A binder for this site on a bacterial SDR family NAD(P)-dependent oxidoreductase faces a mixed chemical problem. Small alanines and greasy side chains lie among long, charged ones, spread over helices and a strand, so it must cover nonpolar patches while accommodating both kinds of charge. The structures and the effects of mutations described here are all computed by a model, not measured.

The target sequence: MALFSGITALITSGTSGIGRVTAVTFAREGGNVVISGRRQAEGEKVVAEILAAGREHGIKARFVQGDITNEASVQAAVQAAVNISGTLDFAFNNAGIELAGVSLAE

The starting nanobody, numbered sequentially along its chain: EVQLVESGGGLVQTGGSLRLSCTASGSISSFRYMGWYRQVPGTQYELVAGIYSDGSTNYEDSVKGRFTISRDNAKNTLYLQMNSLKPEDTGMYYCAGIHRDEYEASWGQGTQVTVSS

Computed backbone of the complex, before any changes:
């Protein structure tokens, strides 16, 4: 059983740098991944890498275009995670991991 | 559910060429992403080449200049032209795509490419 099997992370600013590496690593360990960013083409390229990393675990992945400072964009990204597994379990940002389970208490 | 079926694999000598095809059971024009992946059993899957909704492409560094991804929307077919093949290109090659309305990729069952020395 993979370390993150059945759980879903949102990685904001996930198209480059630490965000991209985090997304790929999470998928390699069996987690589903939603990434957000401004540019659709760059987001889809990272999704392609995520799919390779998590292929043996059958993970799901999606890019959601949007500005992470925009509430509607964040809500769309959270909804994508919920559509994947029914939950958003972790959220990652430039400063590190945030507790994801709070959003499910709405 | 769109099915993807790969073909065109086989045994080839070092320096040879193969053209892989991936035929979809439905329209590929609604895929926001399609790509080719490869795996040697027991190893991680590797993205070989991708083609994206804006028409842009990307390639894994070791295949740049040797492999070309393309698609024909009228035939619902994705291609991978592989030239100057090396033994390290040996593996099972998979076609994958993400339909714009879906959260997971559709994957083919793979076609074997074996490059002998």
């Amino acid at each position: 059983m993979a370390l993150f099997s059945g759980i879903t992370a949102l990685i904001t600013s996930g198209t480059s740098g630490i965000g991209r590496v985090t997304a790929v690593t999470f998928a390699r360990e069996g987690g589903n991944v939603v990434i957000s960013g401004r540019r659709q083409a760059e987001g889809e390229k990272v999704v392609a890498e995520i799919l390779a990393a998590g292929r043996e675990h059958g993970i799901k992945a999606r890019f959601v275009q949007g500005d992470i400072t925009n509430e509607a964009s964040v809500q769309a990204a959270v909804q994508a995670a919920v559509n994947i597994s029914g939950t958003l379990d972790f959220a990652f940002n430039n400063a590190g991991i945030e507790l994801a389970g709070v959003s499910l208490a709405e | 559910e769109v099915q993807l079926v790969e073909s065109g694999g086989g045994l080839v000598q070092t320096g040879g060429s193969l053209r892989l095809s991936c035929t979809a059971s439905g329209s590929i024009s609604s895929f926001r992403y399609m790509g080719w992946y490869r795996q040697v059993p027991g190893t991680q899957y590797e993205l070989v080449a991708g083609i994206y909704s804006d028409g842009s492409t990307n390639y894994e560094d070791s295949v740049k200049g040797r492999f070309t991804i393309s698609r024909d929307n009228a035939k619902n077919t994705l291609y991978l032209q592989m030239n100057s093949l090396k033994p390290e290109d040996t593996g099972m090659y998979y076609c994958a795509g993400i339909h714009r309305d879906e959260y997971e990729a559709s994957w083919g069952q793979g076609t074997q490419v074996t490059v002998s020395s």

Each variant mutates the template, the best nanobody so far.

What follows from R32Y with E104K? In CDR1, R32 forms a salt bridge with target E44 and rests against target R62; in CDR3, E104 pairs with target K60. The variant is far less likely to bind, by the model, and has no reliable pose. Removing two salt bridges and placing lysine near lysine could explain this.

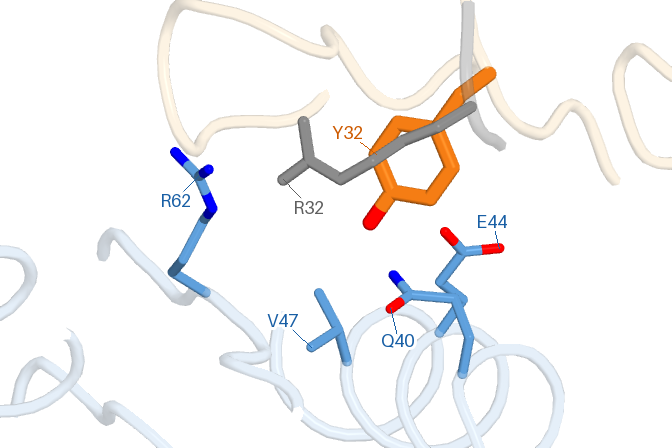
R32Y near target Q40, E44, V47 and R62, with the old side chain gray, the new one orange and target residues blue. Only one of the repeated predictions is pictured each time, with dashes for its possible hydrogen bonds; some don't hold up in repeat predictions, and the text doesn't count them.

What about I98V with E104Y? I98, in CDR3, lies against target L51, and E104 offsets the charge of target K60. The calculation strongly disfavors the pair and settles on no clear complex. A shorter nonpolar contact and a lost charge pair may both contribute.

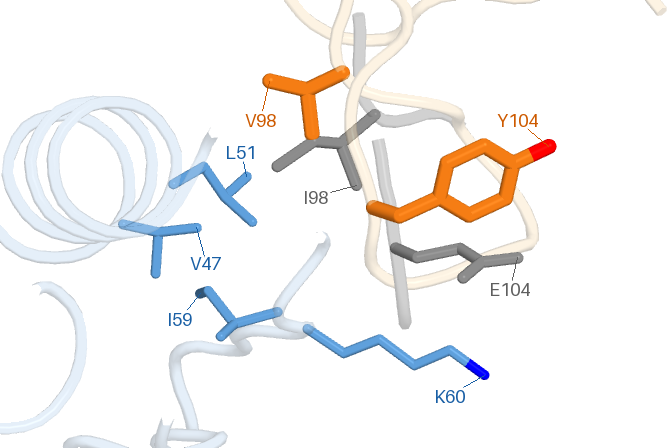
I98V and E104Y near target V47, L51, I59 and K60.

How do Y33F and Y103R fare? Y33, in CDR1, covers target A48. Y103, in CDR3, makes a backbone hydrogen bond with target A61, touches target R62, A80, N83 and I84, and also hydrogen-bonds to that N83. The predicted damage is severe, leaving no dependable pose. Arginine plausibly suits a partly greasy site beside target R62 poorly, though Y33F may contribute.

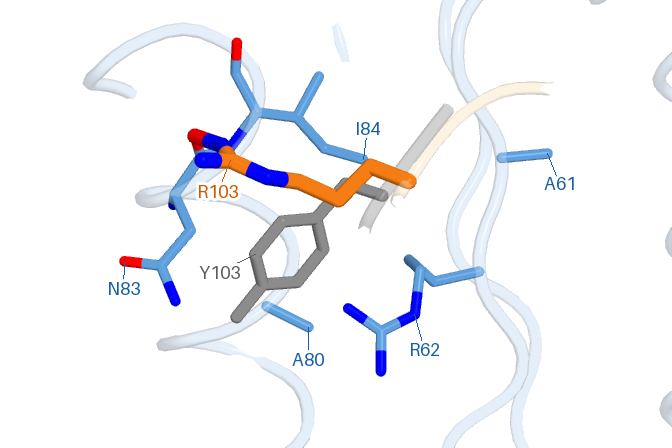
Y103R near target A61, R62, A80, N83 and I84.

Suppose I98V comes with E104L, changing the side chains that meet target L51 and K60? Binding is again much less likely, by the model, with no trustworthy placement. Leucine cannot form a salt bridge, but the recurring I98V could also be responsible.

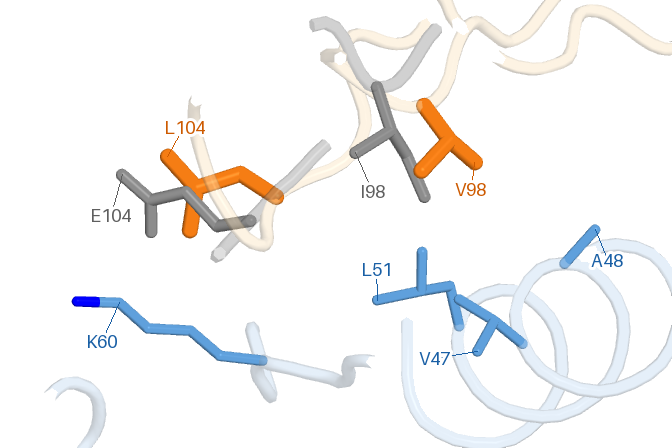
I98V and E104L near target V47, A48, L51 and K60.

And Y33L with E104I, replacing the ring over target A48 and the acid beside target K60? This variant is heavily disfavored by the calculation, and its pose is uncertain. Losing the broad ring, the charge or both may be the cause.

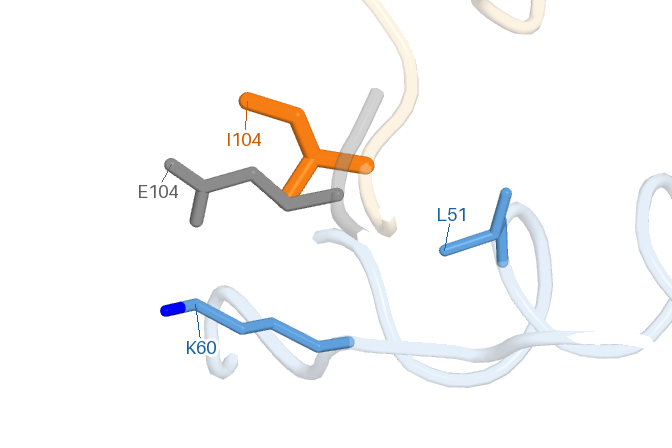
E104I near target L51 and K60.

What happens with Y33W and I98T, where the old residues touch target A48 and L51 respectively? The pair is predicted to be advantageous and becomes the template. W33 spans both target residues, while T98 only grazes the leucine. The larger ring seems to take over that contact, although neither mutation is tested alone. The framework also shifts: binder Y45 and Y94 gain contacts with target R55, while binder L47 leaves target A48.

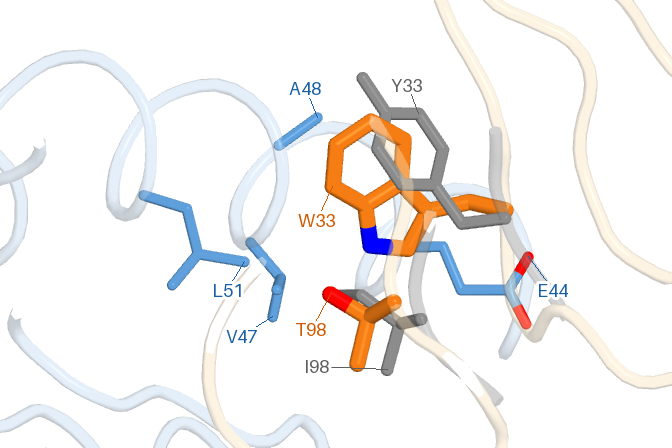
Y33W and I98T near target E44, V47, A48 and L51.

What do W33L and E104I do to this template? W33 covers target A48 and L51, and E104 now simply rests against target K60. The calculation disfavors the change. I104 keeps that contact, but L33 only brushes target E44, K45 and A48, and binder Y37 loses its hydrogen bond to the target's A48 backbone. Leucine is probably too small to span the patch.

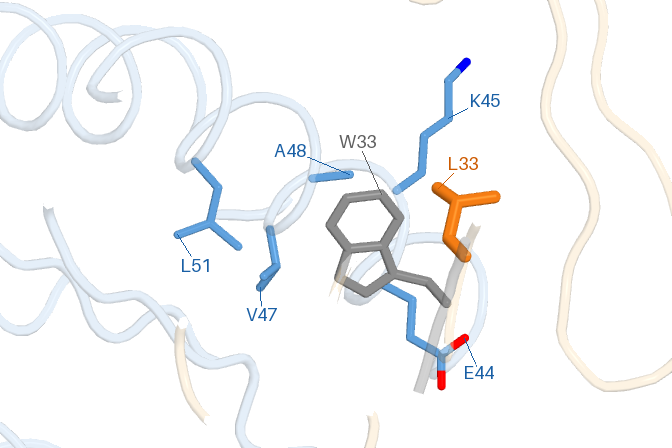
W33L near target E44, K45, V47, A48 and L51.

Turning to CDR2, what of Y52L with N58G? Y52 lies along target E44 and K45, and N58 touches the same lysine. The variant is less likely to bind, by the model. L52 meets target A41 and E44, G58 makes no lasting contact, and binder S53 loses its hydrogen bonds to target E44. Uncovering the lysine and losing those bonds are likely costs.

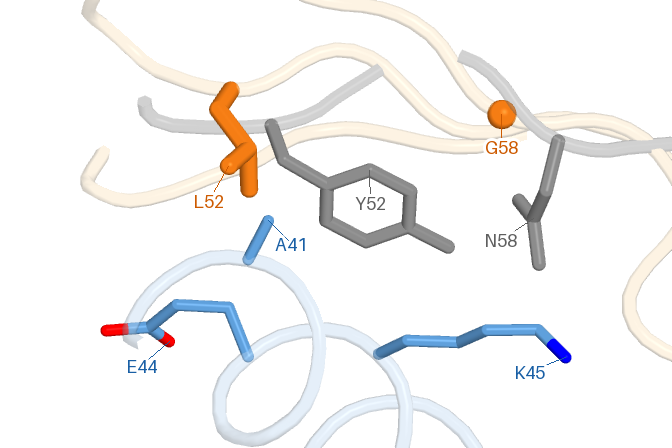
Y52L and N58G near target A41, E44 and K45.

How about Y103N with A105F? Y103 contacts target K60, A61, R62, N83 and I84, while A105 sits against target L51. The pair is predicted to be very damaging, and no convincing pose emerges. Asparagine offers much less surface than tyrosine, and phenylalanine may crowd the space that alanine occupies.

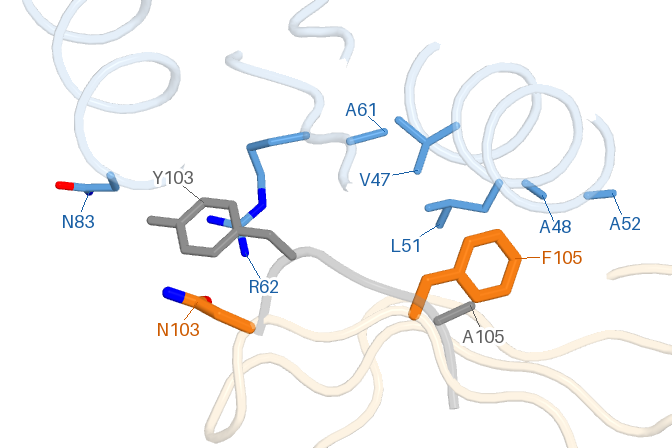
Y103N and A105F laid onto the template's pose, near target V47, A48, L51, A52, A61, R62 and N83.

What comes of R32K with N58F? R32 leans on target R62 despite their like charges, and N58 touches target K45. By the model, binding becomes less likely. F58 keeps the lysine contact, whereas K32 only skims target Q40 and E44. Arginines can stack their flat ends together, which lysine cannot imitate, so that loss may matter.

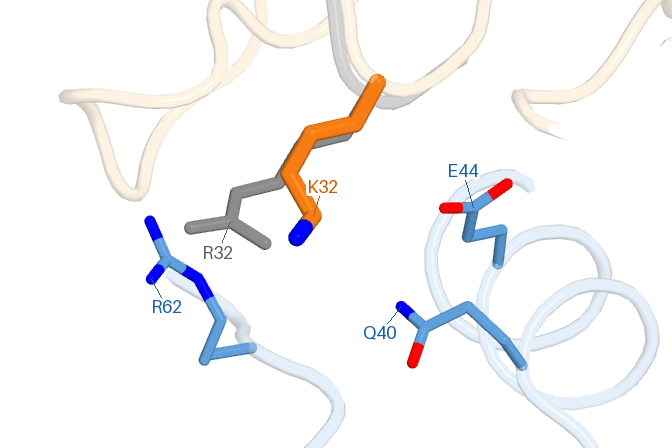
R32K near target Q40, E44 and R62.

Consider T98L with Y103S: what happens on changing a residue that scarcely reaches target L51 and one that extends to target N83 and I84? The calculation disfavors this by a wide margin. L98 now rests on target L51. S103 keeps the backbone bond to target A61 but loses both helix contacts, and binder E102 loses its backbone bond to target R62. The missing ring probably outweighs any gain from leucine.

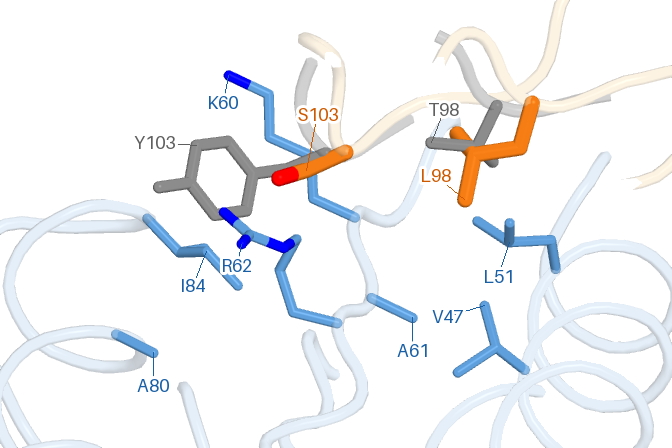
Y103S and T98L near target V47, L51, K60, A61, R62, A80 and I84.

What about Y52F with N58F, where the old residues share target K45 and Y52 also meets target E44? The variant is favored by the calculation, and both mutations join the template. F52 touches target A41, E44 and K45, and F58 lies against that lysine. The rings plausibly suit the nonpolar stems of these charged side chains, though the credit cannot be divided. Finding N58F here casts more suspicion on its earlier partner, R32K.

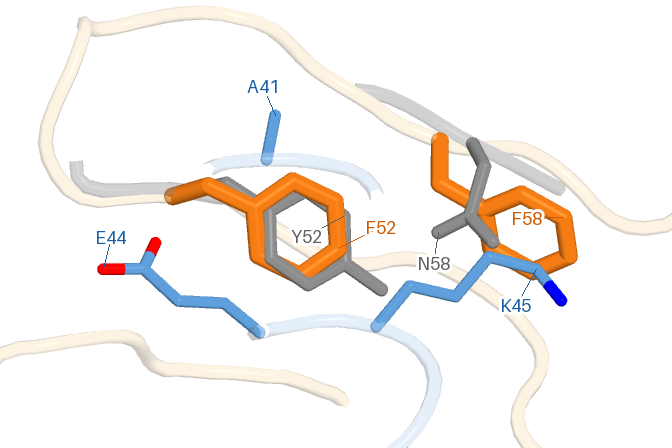
Y52F and N58F near target A41, E44 and K45.

How does R32K combine with E104T, altering the partners of target R62 and K60? The model makes binding far less likely. K32 drifts toward target Q40 and E44, while T104 still touches target K60. Binder E102 loses its bond to target R62, and binder A105 leaves target L51, suggesting that CDR3 sits less well.

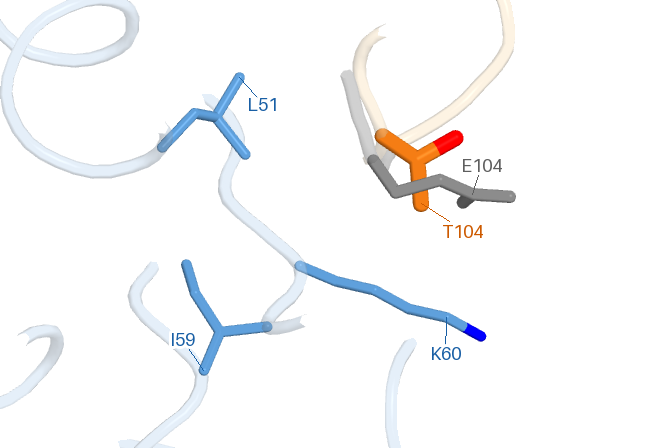
E104T near target L51, I59 and K60.

And R32K with E102L? R32 rests on target R62, to which E102 makes a backbone hydrogen bond. The predicted effect is strongly damaging. K32 stays near that arginine without packing against it, L102 hardly touches it, and binder W33 loses target L51. Like charges may now sit together with little compensation.

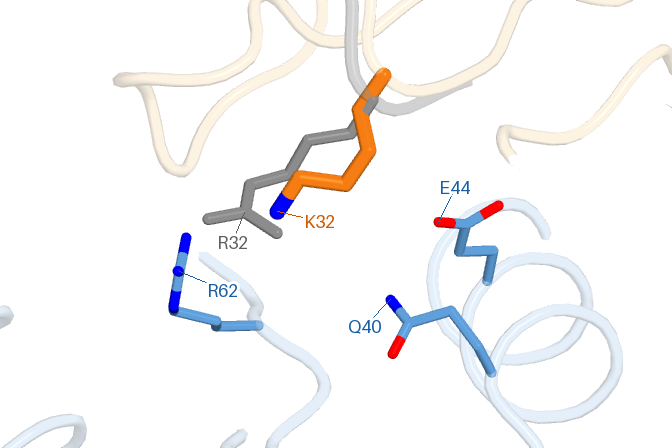
R32K near target Q40, E44 and R62.

What results from R100K with E104T? R100, in CDR3, only grazes target R62, and E104 touches target K60. The pair is disfavored by the calculation. K100 has no stable contact and T104 keeps its partner, while binder W33 loses target L51 and binder Y103 its hydrogen bond to target N83. The contacts at the mutated positions do little to explain this.

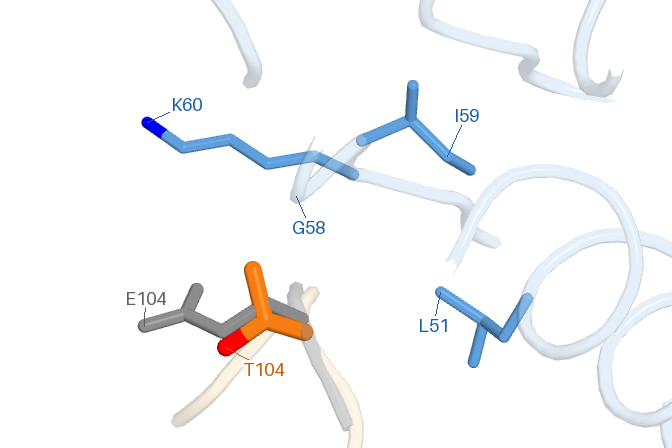
E104T near target L51, G58, I59 and K60.

How do F58I and Y103L fare? F58 covers target K45, and Y103 links the target's strand to its N83 and I84. The variant is much less likely to bind, by the model. I58 retains its contact and L103 still meets the strand, but the helix contacts vanish, and binder R32 leaves target R62 for E44. Leucine apparently lacks the reach and hydroxyl this site favors.

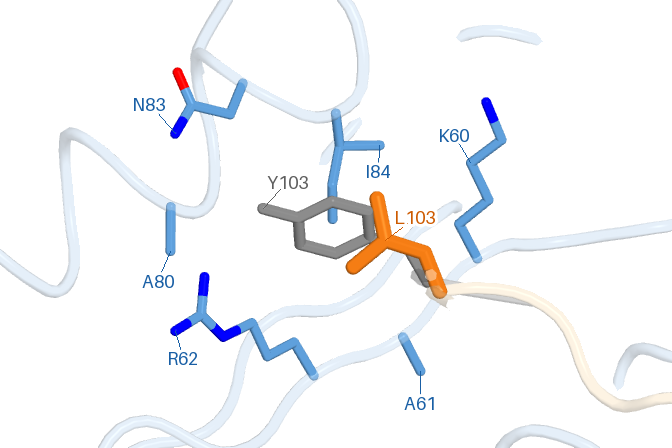
Y103L near target K60, A61, R62, A80, N83 and I84.

The best design overall carries Y33W, Y52F, N58F and I98T. It is far more likely to bind than the start, by the model, and its interface is confidently predicted.

Its sequence: EVQLVESGGGLVQTGGSLRLSCTASGSISSFRWMGWYRQVPGTQYELVAGIFSDGSTFYEDSVKGRFTISRDNAKNTLYLQMNSLKPEDTGMYYCAGTHRDEYEASWGQGTQVTVSS

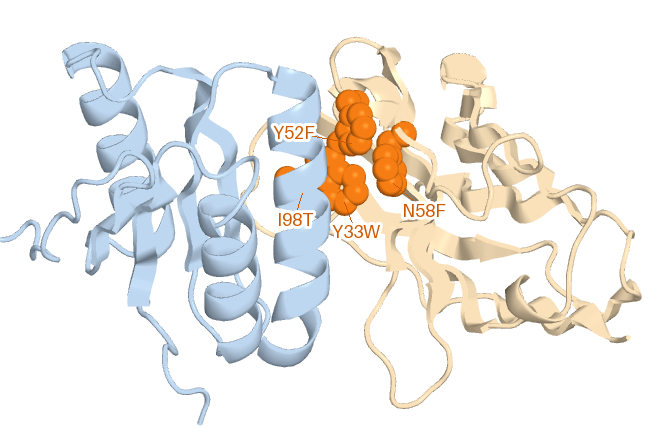
The whole final complex, with the target pale blue, the binder pale orange and side chains that differ from the start as orange spheres.

Because the mutations come in pairs, preferences at single positions remain inferences. The predictions favor aromatic cover for the target's helical face: binder W33, accompanied by T98, over target A48 and L51, and binder F52 and F58 around target K45, with binder S53 hydrogen-bonding to target E44. Framework Y37, Y45, Y94 and W107 extend that cover to target A52 and R55.

At the strand, they favor binder Y103, which bonds to target A61 and reaches target N83 and I84, along with binder E104 beside target K60, and binder R32 and E102 at target R62. Every variant replacing R32, Y103 or E104 is disfavored, even when the packing at that position survives. The predictions also argue against trading the rings at binder positions 33 and 52 for leucine.